# Fitting a nanobody to the UPF0102 protein EIL50_00425

A tyrosine stood out on one helix of the bacterial UPF0102 protein EIL50_00425, its aromatic ring next to the long, charged side chain of an arginine. That helix, with the neighbouring loops and a strand, formed the site considered here.

Target sequence: MSWRGSPKHVAYRKGVWGERLAALFLQLKGYRILARRYRTPVGELDVIAQKGAMIVAVEVKKRATLREAQEILAMCSHQRMYRALSFYLTHHGRYATYDIRLDGVCLGAWFFPVHMRGLSR

Starting nanobody (VHH): QVQLVESGGGLVQAGGSLRLSCAASGRNFIIFIMGWFRQAPGKERDIVAAINWDGGSTYYADSVKGRFTISRDNAKNTVYLQMNSLKPEDTAVYYCNALVFDLEGGSLPRSWGQGTQVTVSS

All structures and changes in binding came from computation, and none was measured. Each design was made by editing the parent, meaning the best design up to that point. Residues were numbered sequentially along each chain, without an antibody numbering scheme.

## CDR1, CDR2 and the target helix

The first design put glutamine in place of Asn52 in the binder's CDR2. The starting nanobody could not be placed reliably on the target, so the asparagine's partners were unknown. If this edit was introduced, binding was predicted to weaken. Glutamine kept the amide and lengthened its reach, but with no dependable structure for either design, contacts could not explain the loss.

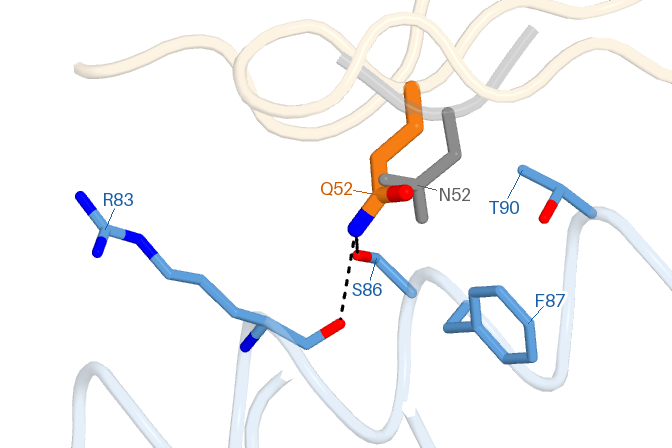
Glutamine (orange) in place of binder Asn52 (gray), with target Arg83, Ser86, Phe87 and Thr90 (blue). Only one of the repeated predictions is pictured each time, with dashes for its possible hydrogen bonds; the text goes by what most predictions agree on, which may be fewer bonds.

The next design combined tryptophan in place of Phe32, in CDR1, with threonine in place of Asn52. Neither old residue had known contacts. Were the binder to take on both edits, the predicted result would be a loss of binding. Its placement stayed uncertain, and the effects of the larger ring and the branched hydroxyl side chain could not be separated.

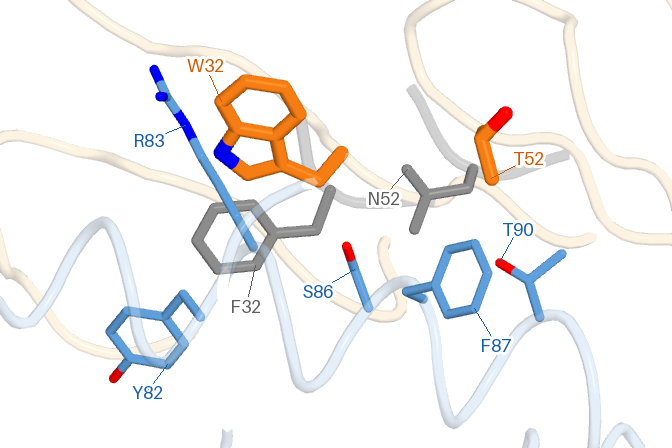
Tryptophan and threonine in place of binder Phe32 and Asn52, with target Tyr82, Arg83, Ser86, Phe87 and Thr90.

Serine in place of Asn52 and glycine in place of CDR3's Ser107, again with no known contacts to start from: a worse binder, by prediction. This design also lacked a reliable fit. A shorter polar side chain or a more flexible loop could have been responsible, and the starting sequence remained the parent.

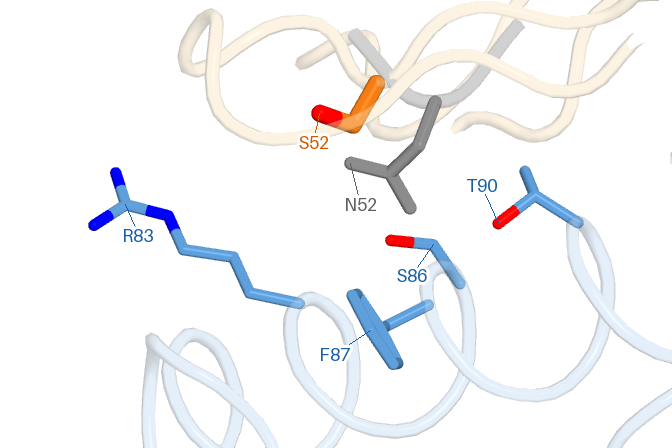
Serine in place of binder Asn52, with target Arg83, Ser86, Phe87 and Thr90.

Glutamate then went in place of Ile30, a CDR1 residue whose partners were likewise unknown. The likely effect was that binding got stronger, as modelled. The complex now took a well-defined shape, with binder Glu30 forming a hydrogen bond to target Gln79 and a salt bridge with target Arg83. A carboxylate probably suited this polar stretch of helix better than a hydrocarbon did. Glu30 was carried forward.

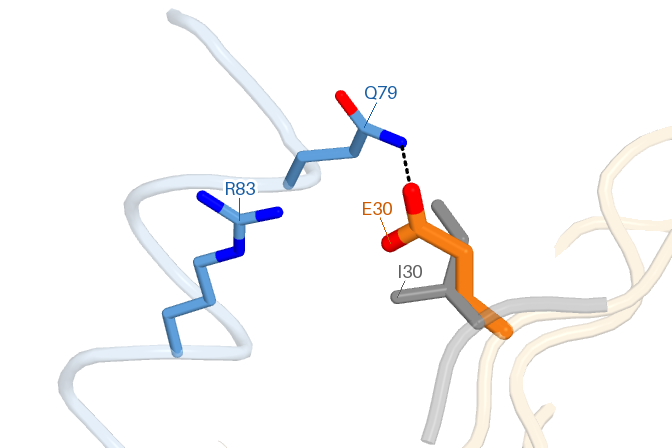
Glutamate in place of binder Ile30, with target Gln79 and Arg83.

Glutamine in place of Asn52 was tried again on this parent, where the asparagine lay against target Ser86 and hydrogen-bonded to it. If glutamine was introduced here, binding was expected to weaken sharply. The binder no longer had a trustworthy position. The contact with the target serine may have required an amide at just the distance that asparagine provided.

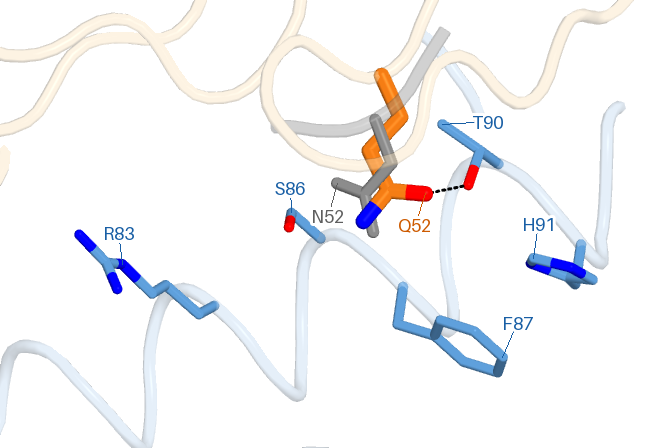
Glutamine in place of binder Asn52, with target Arg83, Ser86, Phe87, Thr90 and His91.

Another design carried leucine in place of Phe32 and arginine in place of Asn52. The phenylalanine had rested on target Tyr82 and Arg83, and the asparagine had bonded to target Ser86. Were the binder to adopt this pair, the computed result would be weaker binding. No reliable complex emerged. Arginine may have been too long for a position where glutamine had also fared poorly, though this design alone could not assign the blame.

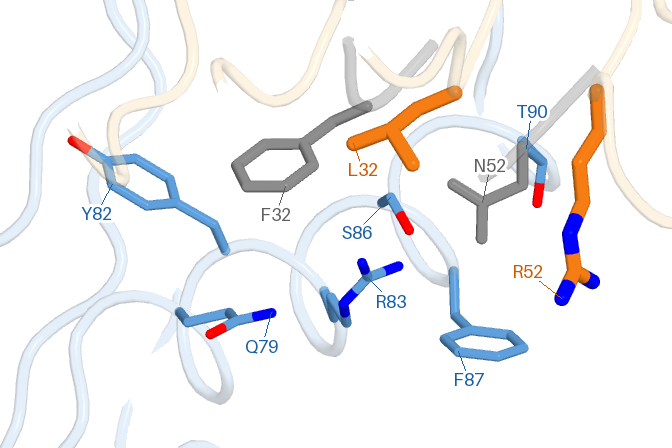
Arginine and leucine in place of binder Asn52 and Phe32, with target Gln79, Tyr82, Arg83, Ser86, Phe87 and Thr90.

## Across the helix, loop and strand

The following design had glutamine in place of Glu30, the partner of target Gln79 and Arg83, and methionine in place of Leu108, a CDR3 residue touching target Tyr82 and Ile100. The two edits together: essentially no change in predicted binding. Binder Gln30 kept the hydrogen bond but not the salt bridge, Met108 kept the leucine's partners, and Asn52 gained contact with target Phe87. Hydrogen bonding may therefore have mattered more than charge at position 30, unless the methionine offset a loss. Neither edit was kept.

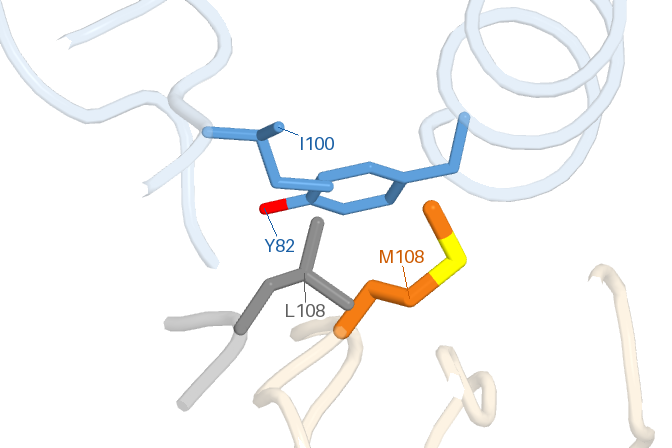
Methionine in place of binder Leu108, with target Tyr82 and Ile100.

Next came phenylalanine in place of Arg110 in CDR3. The arginine had hydrogen-bonded to the backbone of target Ala96 and Tyr98 while lying against Thr97. The expected effect was that binding got much weaker. The model could not settle on a placement, plausibly because a phenyl ring had no hydrogen-bond donors to offer the target loop's backbone.

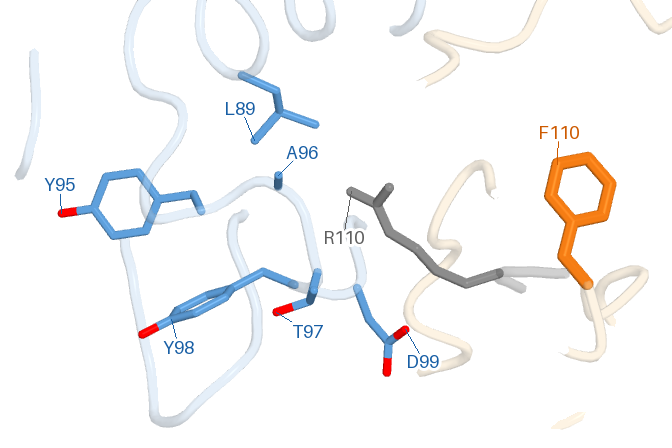
Phenylalanine in place of binder Arg110, overlaid on the parent's pose, with target Leu89 and Tyr95 through Asp99.

Arginine in place of Tyr59, in CDR2, was paired with isoleucine in place of Leu108. The tyrosine had covered target Gly93, and the leucine had met target Tyr82 and Ile100. If both were introduced, binding was predicted to fall steeply. The resulting complex was too uncertain to interpret. Losing a flat ring over the glycine could have hurt, as could branching close to the backbone at position 108.

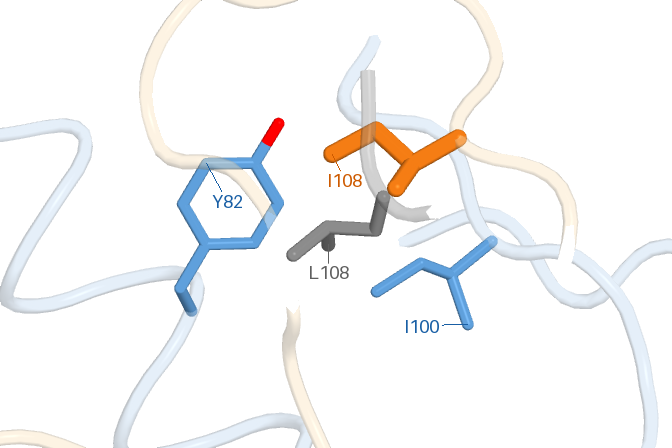
Isoleucine in place of binder Leu108, with target Tyr82 and Ile100.

Serine in place of CDR2's Asp54 came with methionine in place of CDR3's Leu99. The old residues had touched target Phe87 and Ile100, respectively. Were the binder to take on these edits, the modelled result would be a large loss of binding. No new contacts could be trusted, and because separate patches changed at once, neither edit could be singled out.

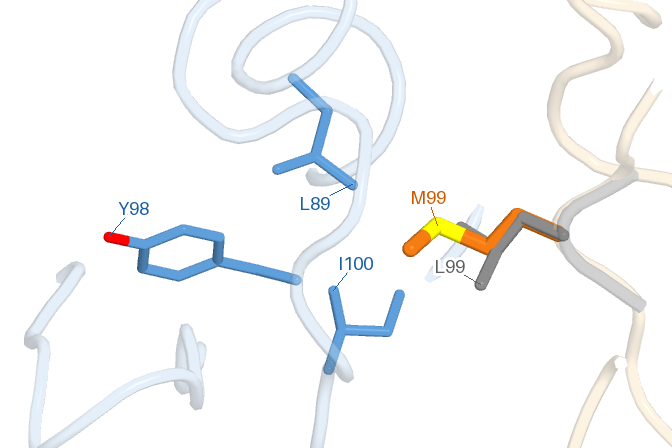
Methionine in place of binder Leu99, overlaid on the parent's pose, with target Leu89, Tyr98 and Ile100.

Tyrosine in place of Ile33, a CDR1 residue nestled against target Ser86 and Leu89: a worse binder in the prediction. The nanobody lost its defined position, perhaps because a long, rigid ring could not fit where the compact isoleucine had met the helix. The parent still carried Glu30 as its only edit.

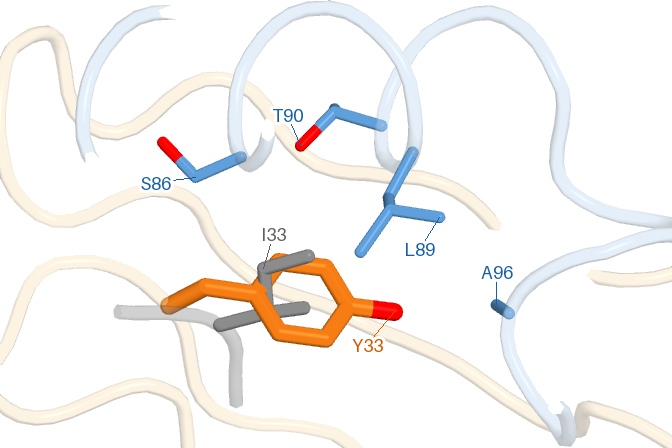
Tyrosine in place of binder Ile33, with target Ser86, Leu89, Thr90 and Ala96.

## Around target Tyr82 and Ile100

Alanine was put in place of Leu108, whose side chain had bridged target Tyr82 and Ile100. The likely effect, as computed, was that binding got stronger. Binder Ala108 touched only the tyrosine, while in CDR2 Asn52 gained contact with target Phe87 and Asp54 with target Arg83. The smaller side chain may have let the nanobody settle more comfortably on the helix. Ala108 joined Glu30 in the parent.

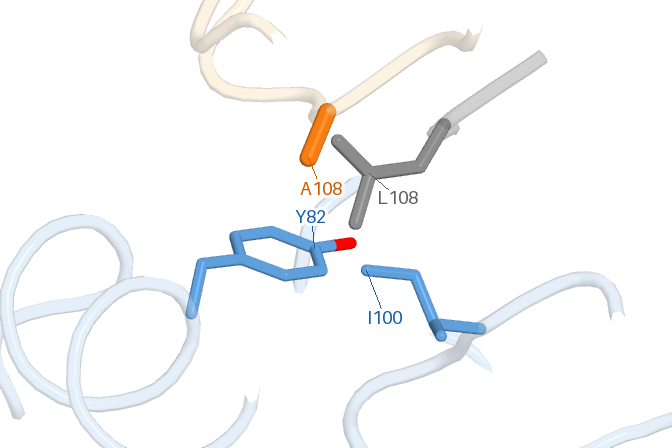
Alanine in place of binder Leu108, with target Tyr82 and Ile100.

Glycine in place of Ala108 removed the methyl group that had rested on target Tyr82. If this edit was introduced, binding was predicted to weaken. The glycine made no lasting contact. Binder Asn52 lost a hydrogen bond to the backbone of target Ser86, and the CDR2 contacts gained with alanine disappeared. New packing of binder Glu30, Asn52 and Trp53 on target Gln79, Ser86 and Arg83, respectively, did not compensate. Alanine stayed, its methyl probably supplying useful contact or restraining the loop.

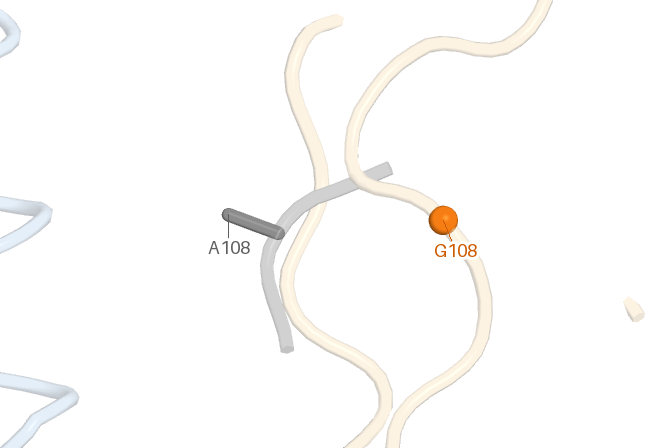
Glycine in place of binder Ala108, with the parent overlaid on the new pose and no target residue near enough to draw.

Leucine in place of Phe32 was then combined with isoleucine in place of Leu99. In this parent the phenylalanine touched target Gln79, Tyr82 and Arg83, and Leu99 touched target Ile100. Were the binder to take on both, the predicted result would be a large improvement in binding.

Binder Leu32 kept target Tyr82 and Arg83, and Ile99 still met target Ile100. Binder Trp53 gained contact with target Val42 and a hydrogen bond to the backbone of Arg83. Binder Asn52 now packed against target Ser86, giving up its bond to that backbone and its contact with Phe87, while binder Asp54 left target Arg83. Less bulk at position 32 may have allowed CDR2 to reseat, although the edits had come together. Both were carried forward.

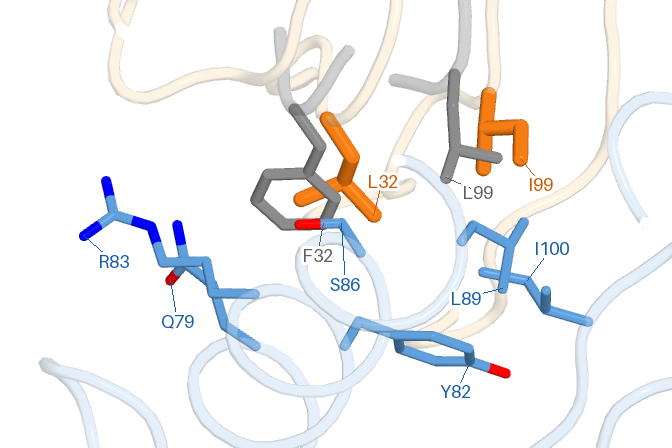
Leucine and isoleucine in place of binder Phe32 and Leu99, with target Gln79, Tyr82, Arg83, Ser86, Leu89 and Ile100.

Leucine back in place of Ile99, which lay against target Ile100: about the same predicted binding. The leucine kept that contact, though binder Arg110 lost a salt bridge with target Asp99, and the parent retained isoleucine. This reversal separated the preceding edits and pointed to Leu32 as the main source of the gain. It also suggested that Arg52 had caused the earlier loss when paired with Leu32, although that parent had been different.

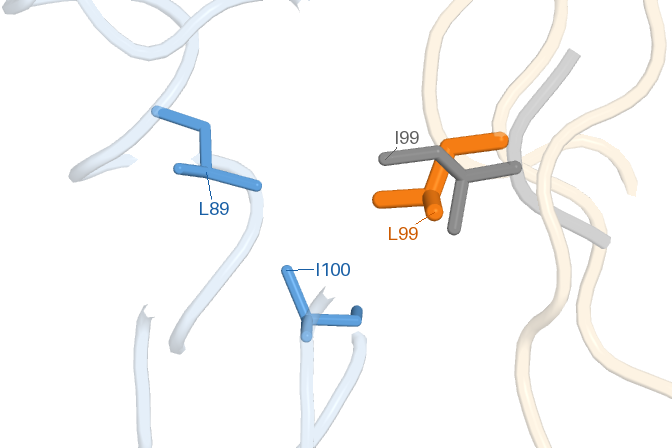
Leucine in place of binder Ile99, with target Leu89 and Ile100.

## CDR3 and the target's loops

Phenylalanine in place of Arg110 was revisited on this parent. Here the arginine bonded to the backbone of target Ala96 and Tyr98, leaned on Thr97 and paired with Asp99. The expected effect was that binding got far weaker. Binder Phe110 found no stable partner, and Ala108 lost the contacts with target Tyr82 and Ile100 that it had in the parent, while binder Ser107 picked up contact with that isoleucine. The arginine's polar bonds had probably held this stretch of CDR3 in position.

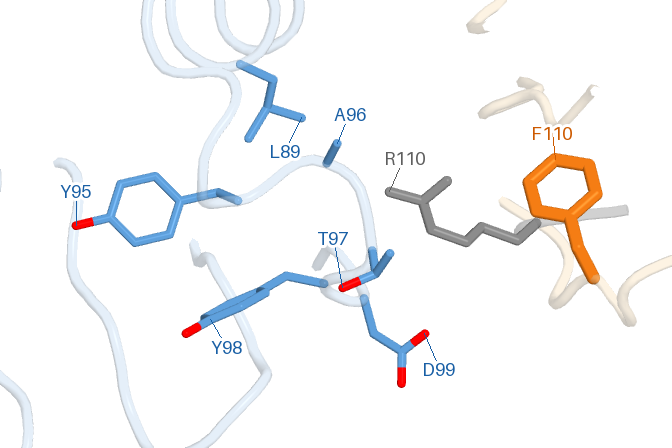
Phenylalanine in place of binder Arg110, with target Leu89 and Tyr95 through Asp99.

Serine went in place of Gly105, whose backbone had hydrogen-bonded to that of target Arg121. If it was introduced, binding was predicted to stay about the same. The serine only grazed target Ser120, so the lost bond at the end of the target chain probably contributed little. The glycine was retained.

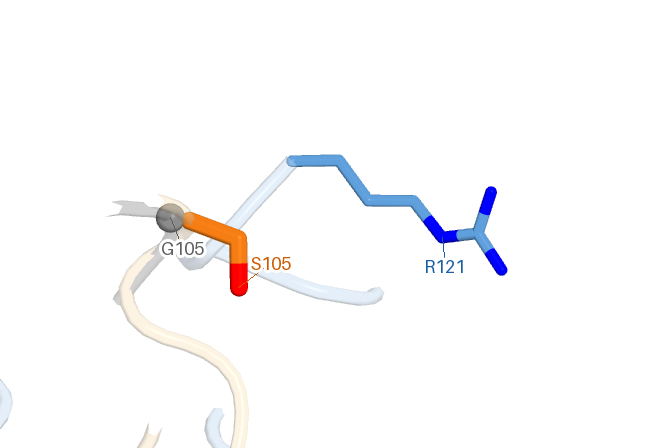
Serine in place of binder Gly105, with target Arg121.

## The whole interface

The best design overall had glutamate in place of Ile30, leucine in place of Phe32, isoleucine in place of Leu99 and alanine in place of Leu108. It was predicted to bind far better than the starting nanobody, through a confidently modelled interface.

Final sequence: QVQLVESGGGLVQAGGSLRLSCAASGRNFEILIMGWFRQAPGKERDIVAAINWDGGSTYYADSVKGRFTISRDNAKNTVYLQMNSLKPEDTAVYYCNAIVFDLEGGSAPRSWGQGTQVTVSS

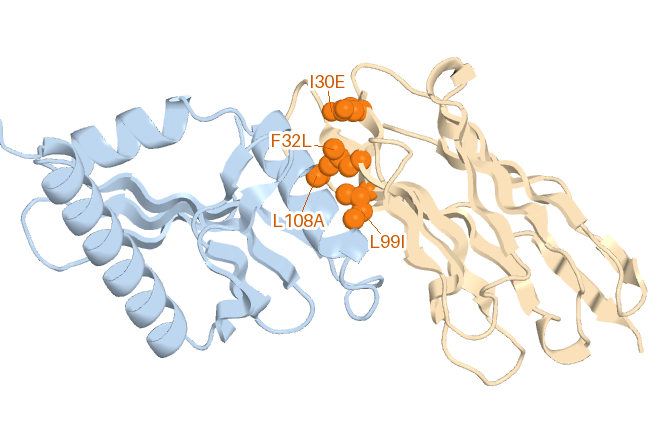
The whole final complex, with the target pale blue, the binder pale orange and side chains that differed from the start as orange spheres.

Along the target helix, the predictions favored a hydrogen-bonding side chain at binder position 30, facing target Gln79 and Arg83, and compact aliphatic residues at 32 and 33. Asparagine suited position 52, opposite target Ser86, and every design that replaced it fared worse. Binder Trp53 and Phe101 added aromatic packing on the helix, and framework Phe37 and Ile47 met target Ala96, though none of these was edited. Binder Asp54 and Tyr59 were changed only alongside other residues, leaving their individual worth uncertain.

In CDR3, the predictions favored leucine or isoleucine at 99 against target Ile100, alanine at 108 beside target Tyr82, and especially arginine at 110 to engage the target's loop backbone and Asp99. They argued against longer side chains at 52, bulky rings at 32 and 33, phenylalanine at 110, and trimming position 108 all the way to glycine.